# Substitutions in a minibinder against a bacterial four helix bundle protein

The target is a bacterial four helix bundle protein: MKLEELKVYQISMDLADEVHDLVTQWDHFYKYSTAQQLLDAADSISANISEGFGRFHFKDHKNFLYFSRGSLFETKTWLTKAYRRNLITEEKFNELIEKYNSLGIKLNNYINSIGPKNS

The starting minibinder is: NEEEDEPFTPEQLAKFEKLMQEMMPIKQEVVIVKVNSDGDEESKKEIRKLLKKLKKAMKKARRELKGVKNKEFRDLMENYKEFVAFQEELLAQ

Here is the predicted structure of the unmutated complex.
């Protein structure tokens, strides 16, 4: 079975691509500051899902999913900063926040499916 | 309560690595089916089939490495035992 079959991974990858396409349009000043932080956070969501998926021990698996959830919150924070800095429209901001909130629900369900509840 | 811990012989290490490669894809498939579904009966039936397959692989591992006193092997087998028990608990809900 391949990681690519996991829907939560697919969604996290697709959303990071949306963020990438968004930030590549920004002025040079923001590419090495706000854009870099936002894209790094968004990419880390899927990277942590991938690393957890490759772990033999379910406790290690869950720990990487916790890191992924942390990166999701960081992504929402940097989206908020980008909006407050007038780098994205209100419409685009609301769209992305909604998609990341939906991903967060799926990620929490994933965490709860791996091993005994401990949070 | 420390337990005996001996390094693998080269033959034991080869067997251990092969057994890990057999069990991991089955565990991963359980996760994919569980996470992608919404708890429907078809998905539960598939998970039961996969857990049976995983238990068979675990029994093979215990047989092939019978008597091996290695912490990594014990921890791995305990990990899969706990995973299976948790998945069976979820199926009962």
């Amino acid at each position: 079975m391949k990681l690519e079959e996991l829907k939560v991974y697919q969604i996290s990858m697709d959303l990071a691509d949306e963020v990438h396409d968004l930030v590549t349009q920004w002025d040079h000043f923001y590419k090495y500051s706000t854009a870099q932080q936002l894209l790094d956070a968004a990419d880390s969501i899927s990277a942590n899902i991938s690393e957890g998926f490759g772990r033999f021990h379910f406790k290690d698996h869950k720990n990487f999913l916790y890191f992924s959830r942390g990166s999701l919150f960081e992504t929402k924070t940097w989206l908020t900063k980008a909006y407050r800095r007038n780098l994205i429209t209100e419409e685009k901001f609301n769209e992305l926040i909604e998609k990341y909130n939906s991903l967060g629900i799926k990620l929490n369900n994933y965490i709860n499916s791996i091993g005994p509840k401990n949070s | 309560n420390e337990e005996e811990d001996e390094p693998f012989t080269p033959e034991q290490l080869a067997k251990f690595e092969k057994l890990m490669q057999e069990m991991m894809p089955i565990k991963q498939e359980v996760v994919i089916v569980k996470v992608n579904s919404d708890g429907d009966e078809e998905s539960k039936k598939e998970i039961r089939k996969l857990l049976k397959k995983l238990k068979k692989a675990m029994k093979k591992a215990r047989r092939e490495l019978k008597g091996v006193k290695n912490k990594e092997f014990r921890d791995l087998m305990e990990n899969y035992k706990e995973f299976v028990a948790f998945q069976e608990e979820l199926l009962a809900q």

All structures and binding outcomes here are computed predictions, with no experimental measurement behind them.

## Candidate 1: M20A

Binder M20, in helix 1, rests against target F56. Shortening it to alanine leaves predicted affinity about level, and the starting design remains the current lead. A20 still meets the ring, so a long side chain seems unnecessary here.

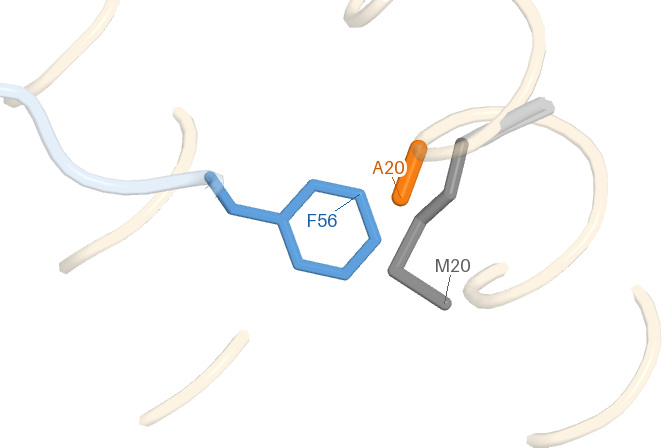
M20A beside target F56, with the old side chain gray, the new one orange and the target blue. Dashes in these pictures mark polar contacts in a single prediction; the text follows the consensus of the predictions, so the two can differ.

## Candidate 2: M20F and M24V

Both substitutions lie in helix 1, where M20 touches target F56 and M24 spans target G54, R55 and F56. Predicted affinity falls sharply, and the pair is dropped. No reliable bound arrangement emerges. Crowding by phenylalanine or the short reach of valine could be responsible.

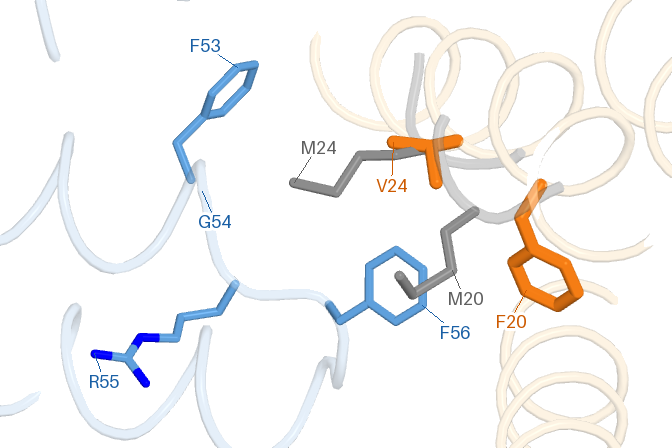
M20F and M24V near target F53, G54, R55 and F56.

## Candidate 3: Q28V and Q87S

Binder Q28 lies against target F53 and hydrogen bonds to its backbone, while binder Q87, in helix 3, bonds to the backbone of target S113. By the model, this candidate is far less likely to bind, so the lead stands. The binder's placement becomes uncertain. Shorter side chains may fail to reach the target, though neither substitution can be blamed individually.

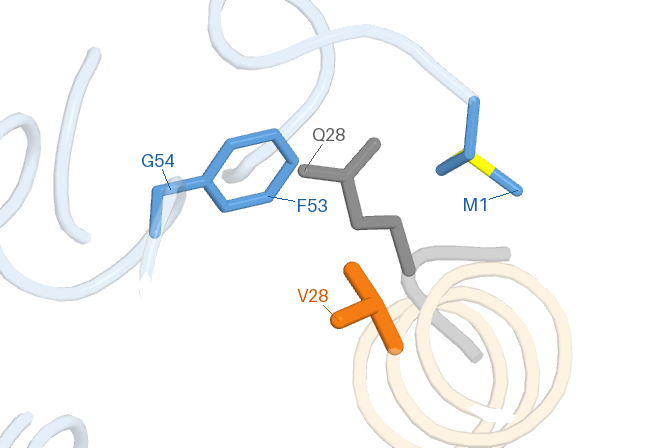
Q28V near target M1, F53 and G54.

## Candidate 4: Q28M and F86M

Methionine replaces both Q28, the partner of target F53, and helix 3's F86, which covers target S113 through P116. Predicted affinity hardly moves, and neither is kept.

M28 loses the hydrogen bond but touches target F53, H61 and Y110, while M86 retains only target S113 and G115. New packing may offset what is lost.

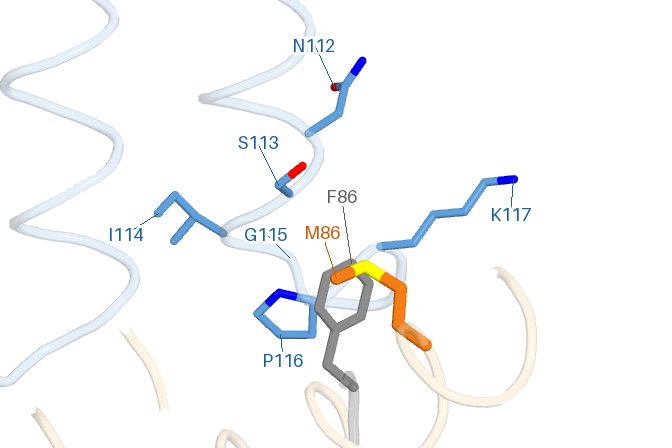
F86M along target N112 through K117.

## Candidate 5: N36Y

Binder N36, in helix 1, hydrogen bonds to the backbone of target E5 and K7 and leans on the latter. Tyrosine is computed to be strongly unfavorable and is discarded. The model finds no dependable complex, probably because a bulky ring cannot reproduce the small amide's bonding geometry.

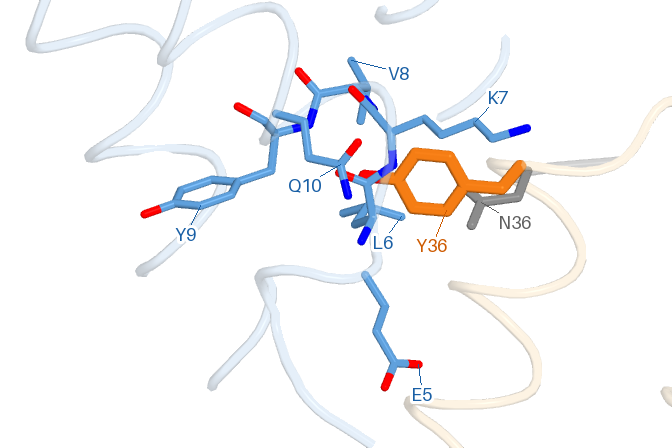
N36Y laid onto the earlier design's pose, beside target E5 through Q10.

## Candidate 6: N36K

Lysine now replaces the same backbone-bonding asparagine. This is expected to reduce affinity greatly, so N36 stays. Again the complex is poorly defined. Lysine can donate hydrogen bonds but is longer and cannot accept them, which suggests that polarity alone is insufficient.

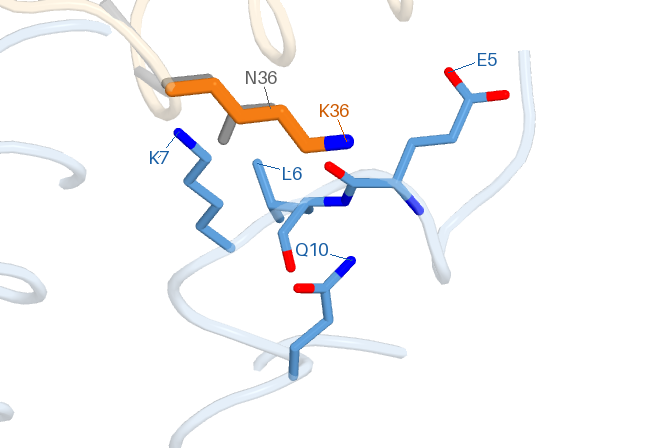
N36K laid onto the earlier design's pose, near target E5, L6, K7 and Q10.

## Candidate 7: I32E

In helix 1, I32 nestles against target M1 and F53. With glutamate, predicted affinity falls steeply, and the lead is unchanged. No trustworthy binding mode remains, plausibly because burying a charge against nonpolar side chains is costly.

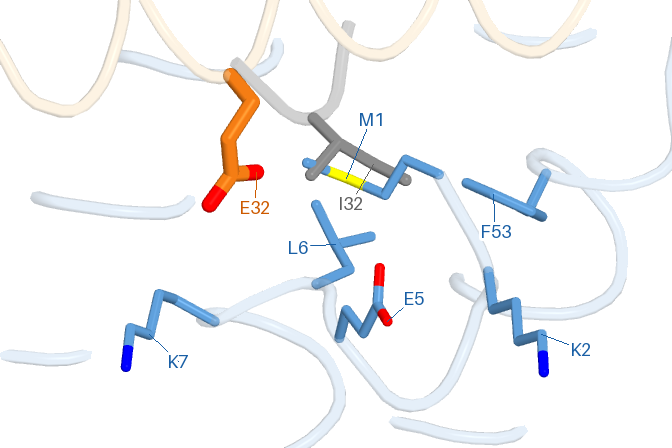
I32E among target M1, K2, E5, L6, K7 and F53.

## Candidate 8: M24L

Leucine replaces binder M24, which lies across target G54, R55 and F56. Predicted affinity rises, making this the current lead.

L24 touches only target F56, but contacts appear elsewhere: binder V31, L76 and F83 meet target H61, H57 and F58, respectively. Leucine is less flexible than methionine and suits a helix, so it may help the binder seat more snugly.

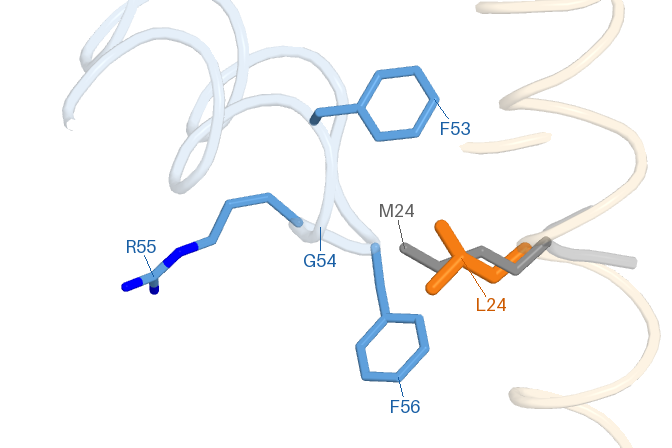
M24L beside target F53 through F56.

## Candidate 9: P25E

Binder P25 sits within helix 1 and makes no lasting contact with the target. Glutamate is computed to be favorable and joins M24L in the current lead.

E25 only grazes target K2, and binder L90 loses contact with target S113. Removing proline may regularize the helix, perhaps with some help from charge attraction.

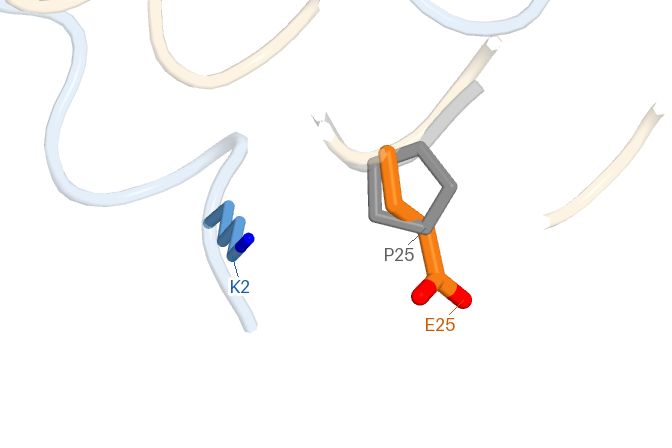
P25E near target K2.

## Candidate 10: Y80E

In the current lead, Y80 of helix 3 hydrogen bonds to the backbone of target F56. Glutamate leaves predicted affinity essentially unchanged and is not adopted.

E80 merely brushes that residue, while binder K27 trades its bonds to target R55 and H61 for one to the target F56 backbone. The tyrosine's bond appears dispensable.

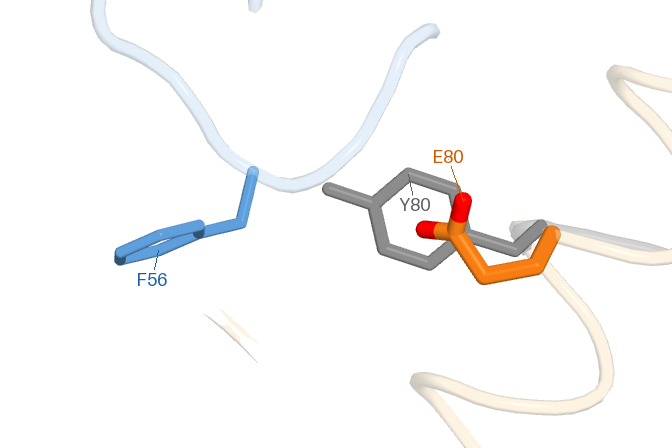
Y80E beside target F56.

## Candidate 11: E25R

Arginine reverses the charge of binder E25, which lightly touches target K2. By the model, binding is about as likely as before, and E25 stays.

R25 has no persistent contact, though binder Q21 and L90 now reach target F56 and S113, respectively. Since either charge serves, the earlier gain probably came from removing proline.

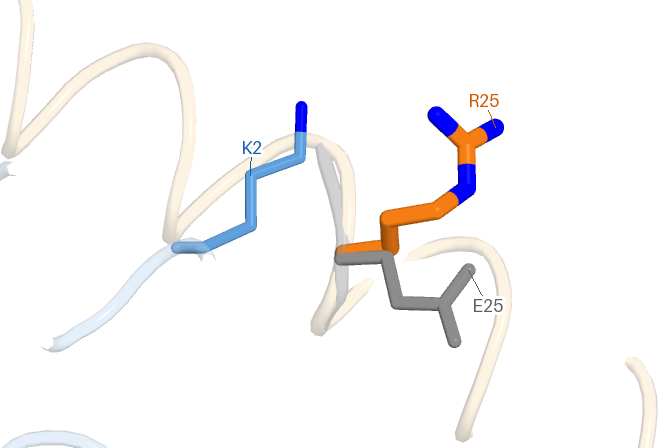
E25R near target K2.

## Candidate 12: Q87M

Methionine removes the amide through which binder Q87 bonds to the target S113 backbone. The substitution is computed to be roughly neutral and is left behind. M87 scarcely reaches that serine, and some packing elsewhere lapses, suggesting that this hydrogen bond is not essential.

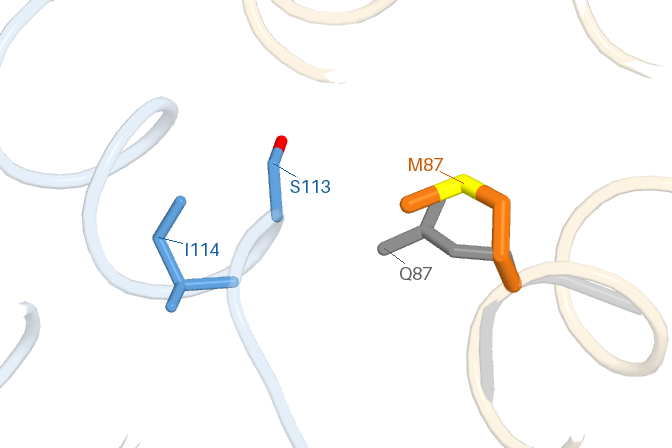
Q87M beside target S113 and I114.

## Candidate 13: F86T

The ring of binder F86 spreads over target S113, I114, G115 and P116. Threonine is expected to reduce affinity severely, so F86 is retained. T86 reaches only target G115. A small polar side chain probably covers too little of this surface, whereas the longer methionine was tolerated alongside Q28M.

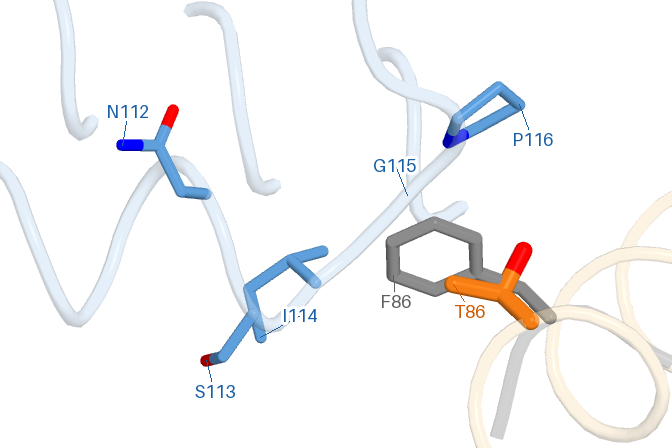
F86T along target N112 through P116.

## Candidate 14: L76P

Binder L76, in helix 3, presses against target H57. With proline there, the candidate is much less likely to bind, by the model, and is set aside. P76 keeps the contact, but binder Y80 loses its bond to target F56. Because that bond seems dispensable, helix distortion or poorer packing is the likelier cause.

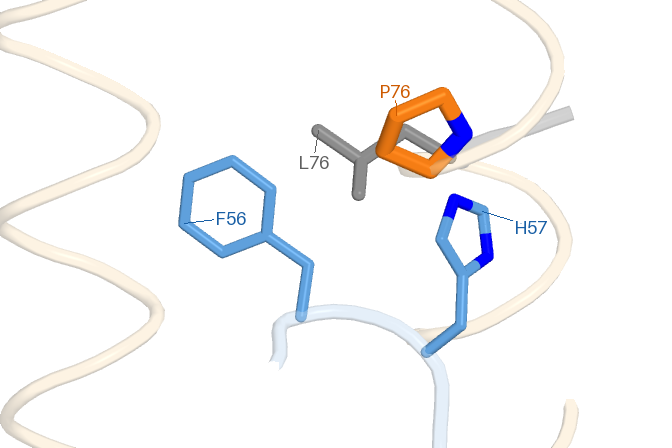
L76P near target F56 and H57.

## Candidate 15: Q28W

Tryptophan replaces binder Q28, which touches target F53 and bonds to its backbone. Predicted affinity falls a long way, and Q28 stays. W28 preserves both interactions and adds contact with target K2, so the contacts do not explain the loss. The ring may simply be too bulky.

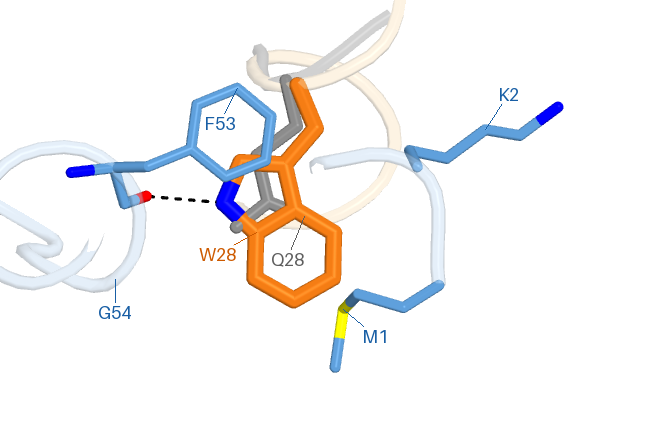
Q28W among target M1, K2, F53 and G54.

## Candidate 16: L76A and E82K

On helix 3, L76 meets target H57, while E82 lies against target F58 and forms a salt bridge with target K59. The pair is computed to be highly unfavorable and is rejected.

A76 hardly reaches the histidine, and K82 keeps its packing but loses the salt bridge. Lost nonpolar contact and charge repulsion are both plausible, and their shares cannot be separated.

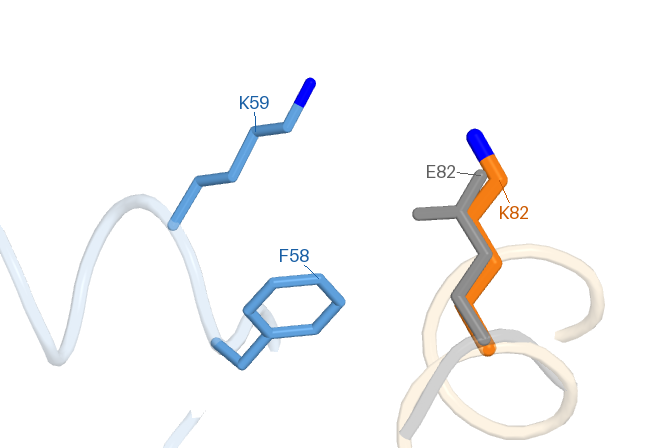
E82K beside target F58 and K59.

## Candidate 17: L76V

Valine shortens binder L76, the neighbor of target H57, while keeping it nonpolar. Predicted affinity falls markedly, leaving the lead unchanged.

V76 still touches the histidine. Binder N79 loses its bond to the target F56 backbone, although it gains packing against target F58. Valine branches close to the backbone and suits helices less well, which may shift this segment.

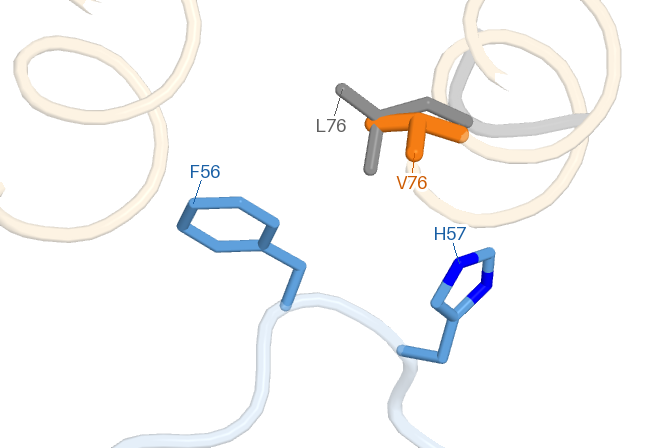
L76V near target F56 and H57.

## Candidate 18: M20A and Y80F

Both binder positions face target F56, M20 through packing and Y80 through a hydrogen bond to its backbone. Together the substitutions are expected to enhance affinity, and both enter the current lead.

A20 keeps its contact, F80 only skims target F56, and binder L76 now reaches that residue too. The target ring may settle better among nonpolar neighbors. M20A was neutral in the starting design and Y80F is never tested alone, so the credit belongs to the pair.

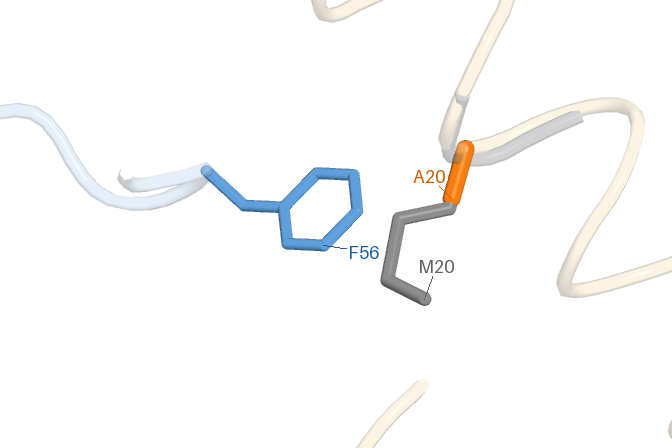
M20A beside target F56.

## The design with M20A, M24L, P25E and Y80F

Candidate 18 is the best overall, with predicted affinity far above that of the start and a confidently modelled interface.

Its sequence is: NEEEDEPFTPEQLAKFEKLAQEMLEIKQEVVIVKVNSDGDEESKKEIRKLLKKLKKAMKKARRELKGVKNKEFRDLMENFKEFVAFQEELLAQ

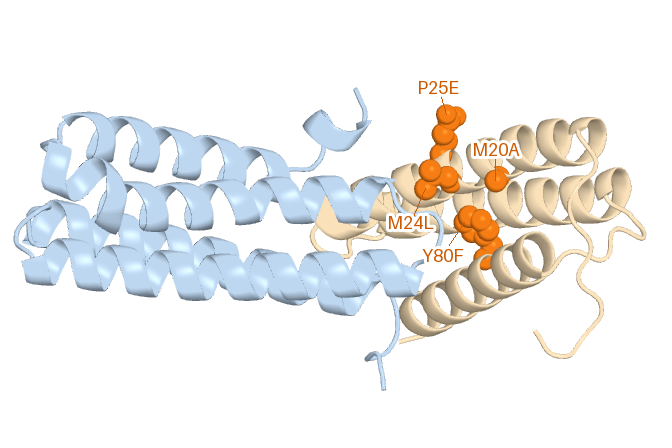
The whole final complex, with the target pale blue, the binder pale orange and side chains that differ from the start as orange spheres.

## What this target wants from a binder

On binder helix 1, the predictions favor a small amide at 36 for the backbone of target E5 and K7, and a nonpolar residue at 32 against target F53. Position 28 suits a slender side chain, glutamine or possibly methionine. Binder K27, V31 and V35 also line the interface, but their alternatives are untested.

Around target F56 and H57, the model prefers leucine at binder positions 24 and 76, with alanine at 20 paired with phenylalanine at 80. On helix 3, a large nonpolar residue at 86 is favored for covering target S113 through P116. The backbone bonds made by binder N79, and the acid at 82, may also be worth preserving.

Binder position 25 accepts either charge, and 87 tolerates methionine. The predictions argue against proline at 25 or 76, valine at 76, glutamate at 32, tryptophan at 28, threonine at 86, and a ring or long cation at 36.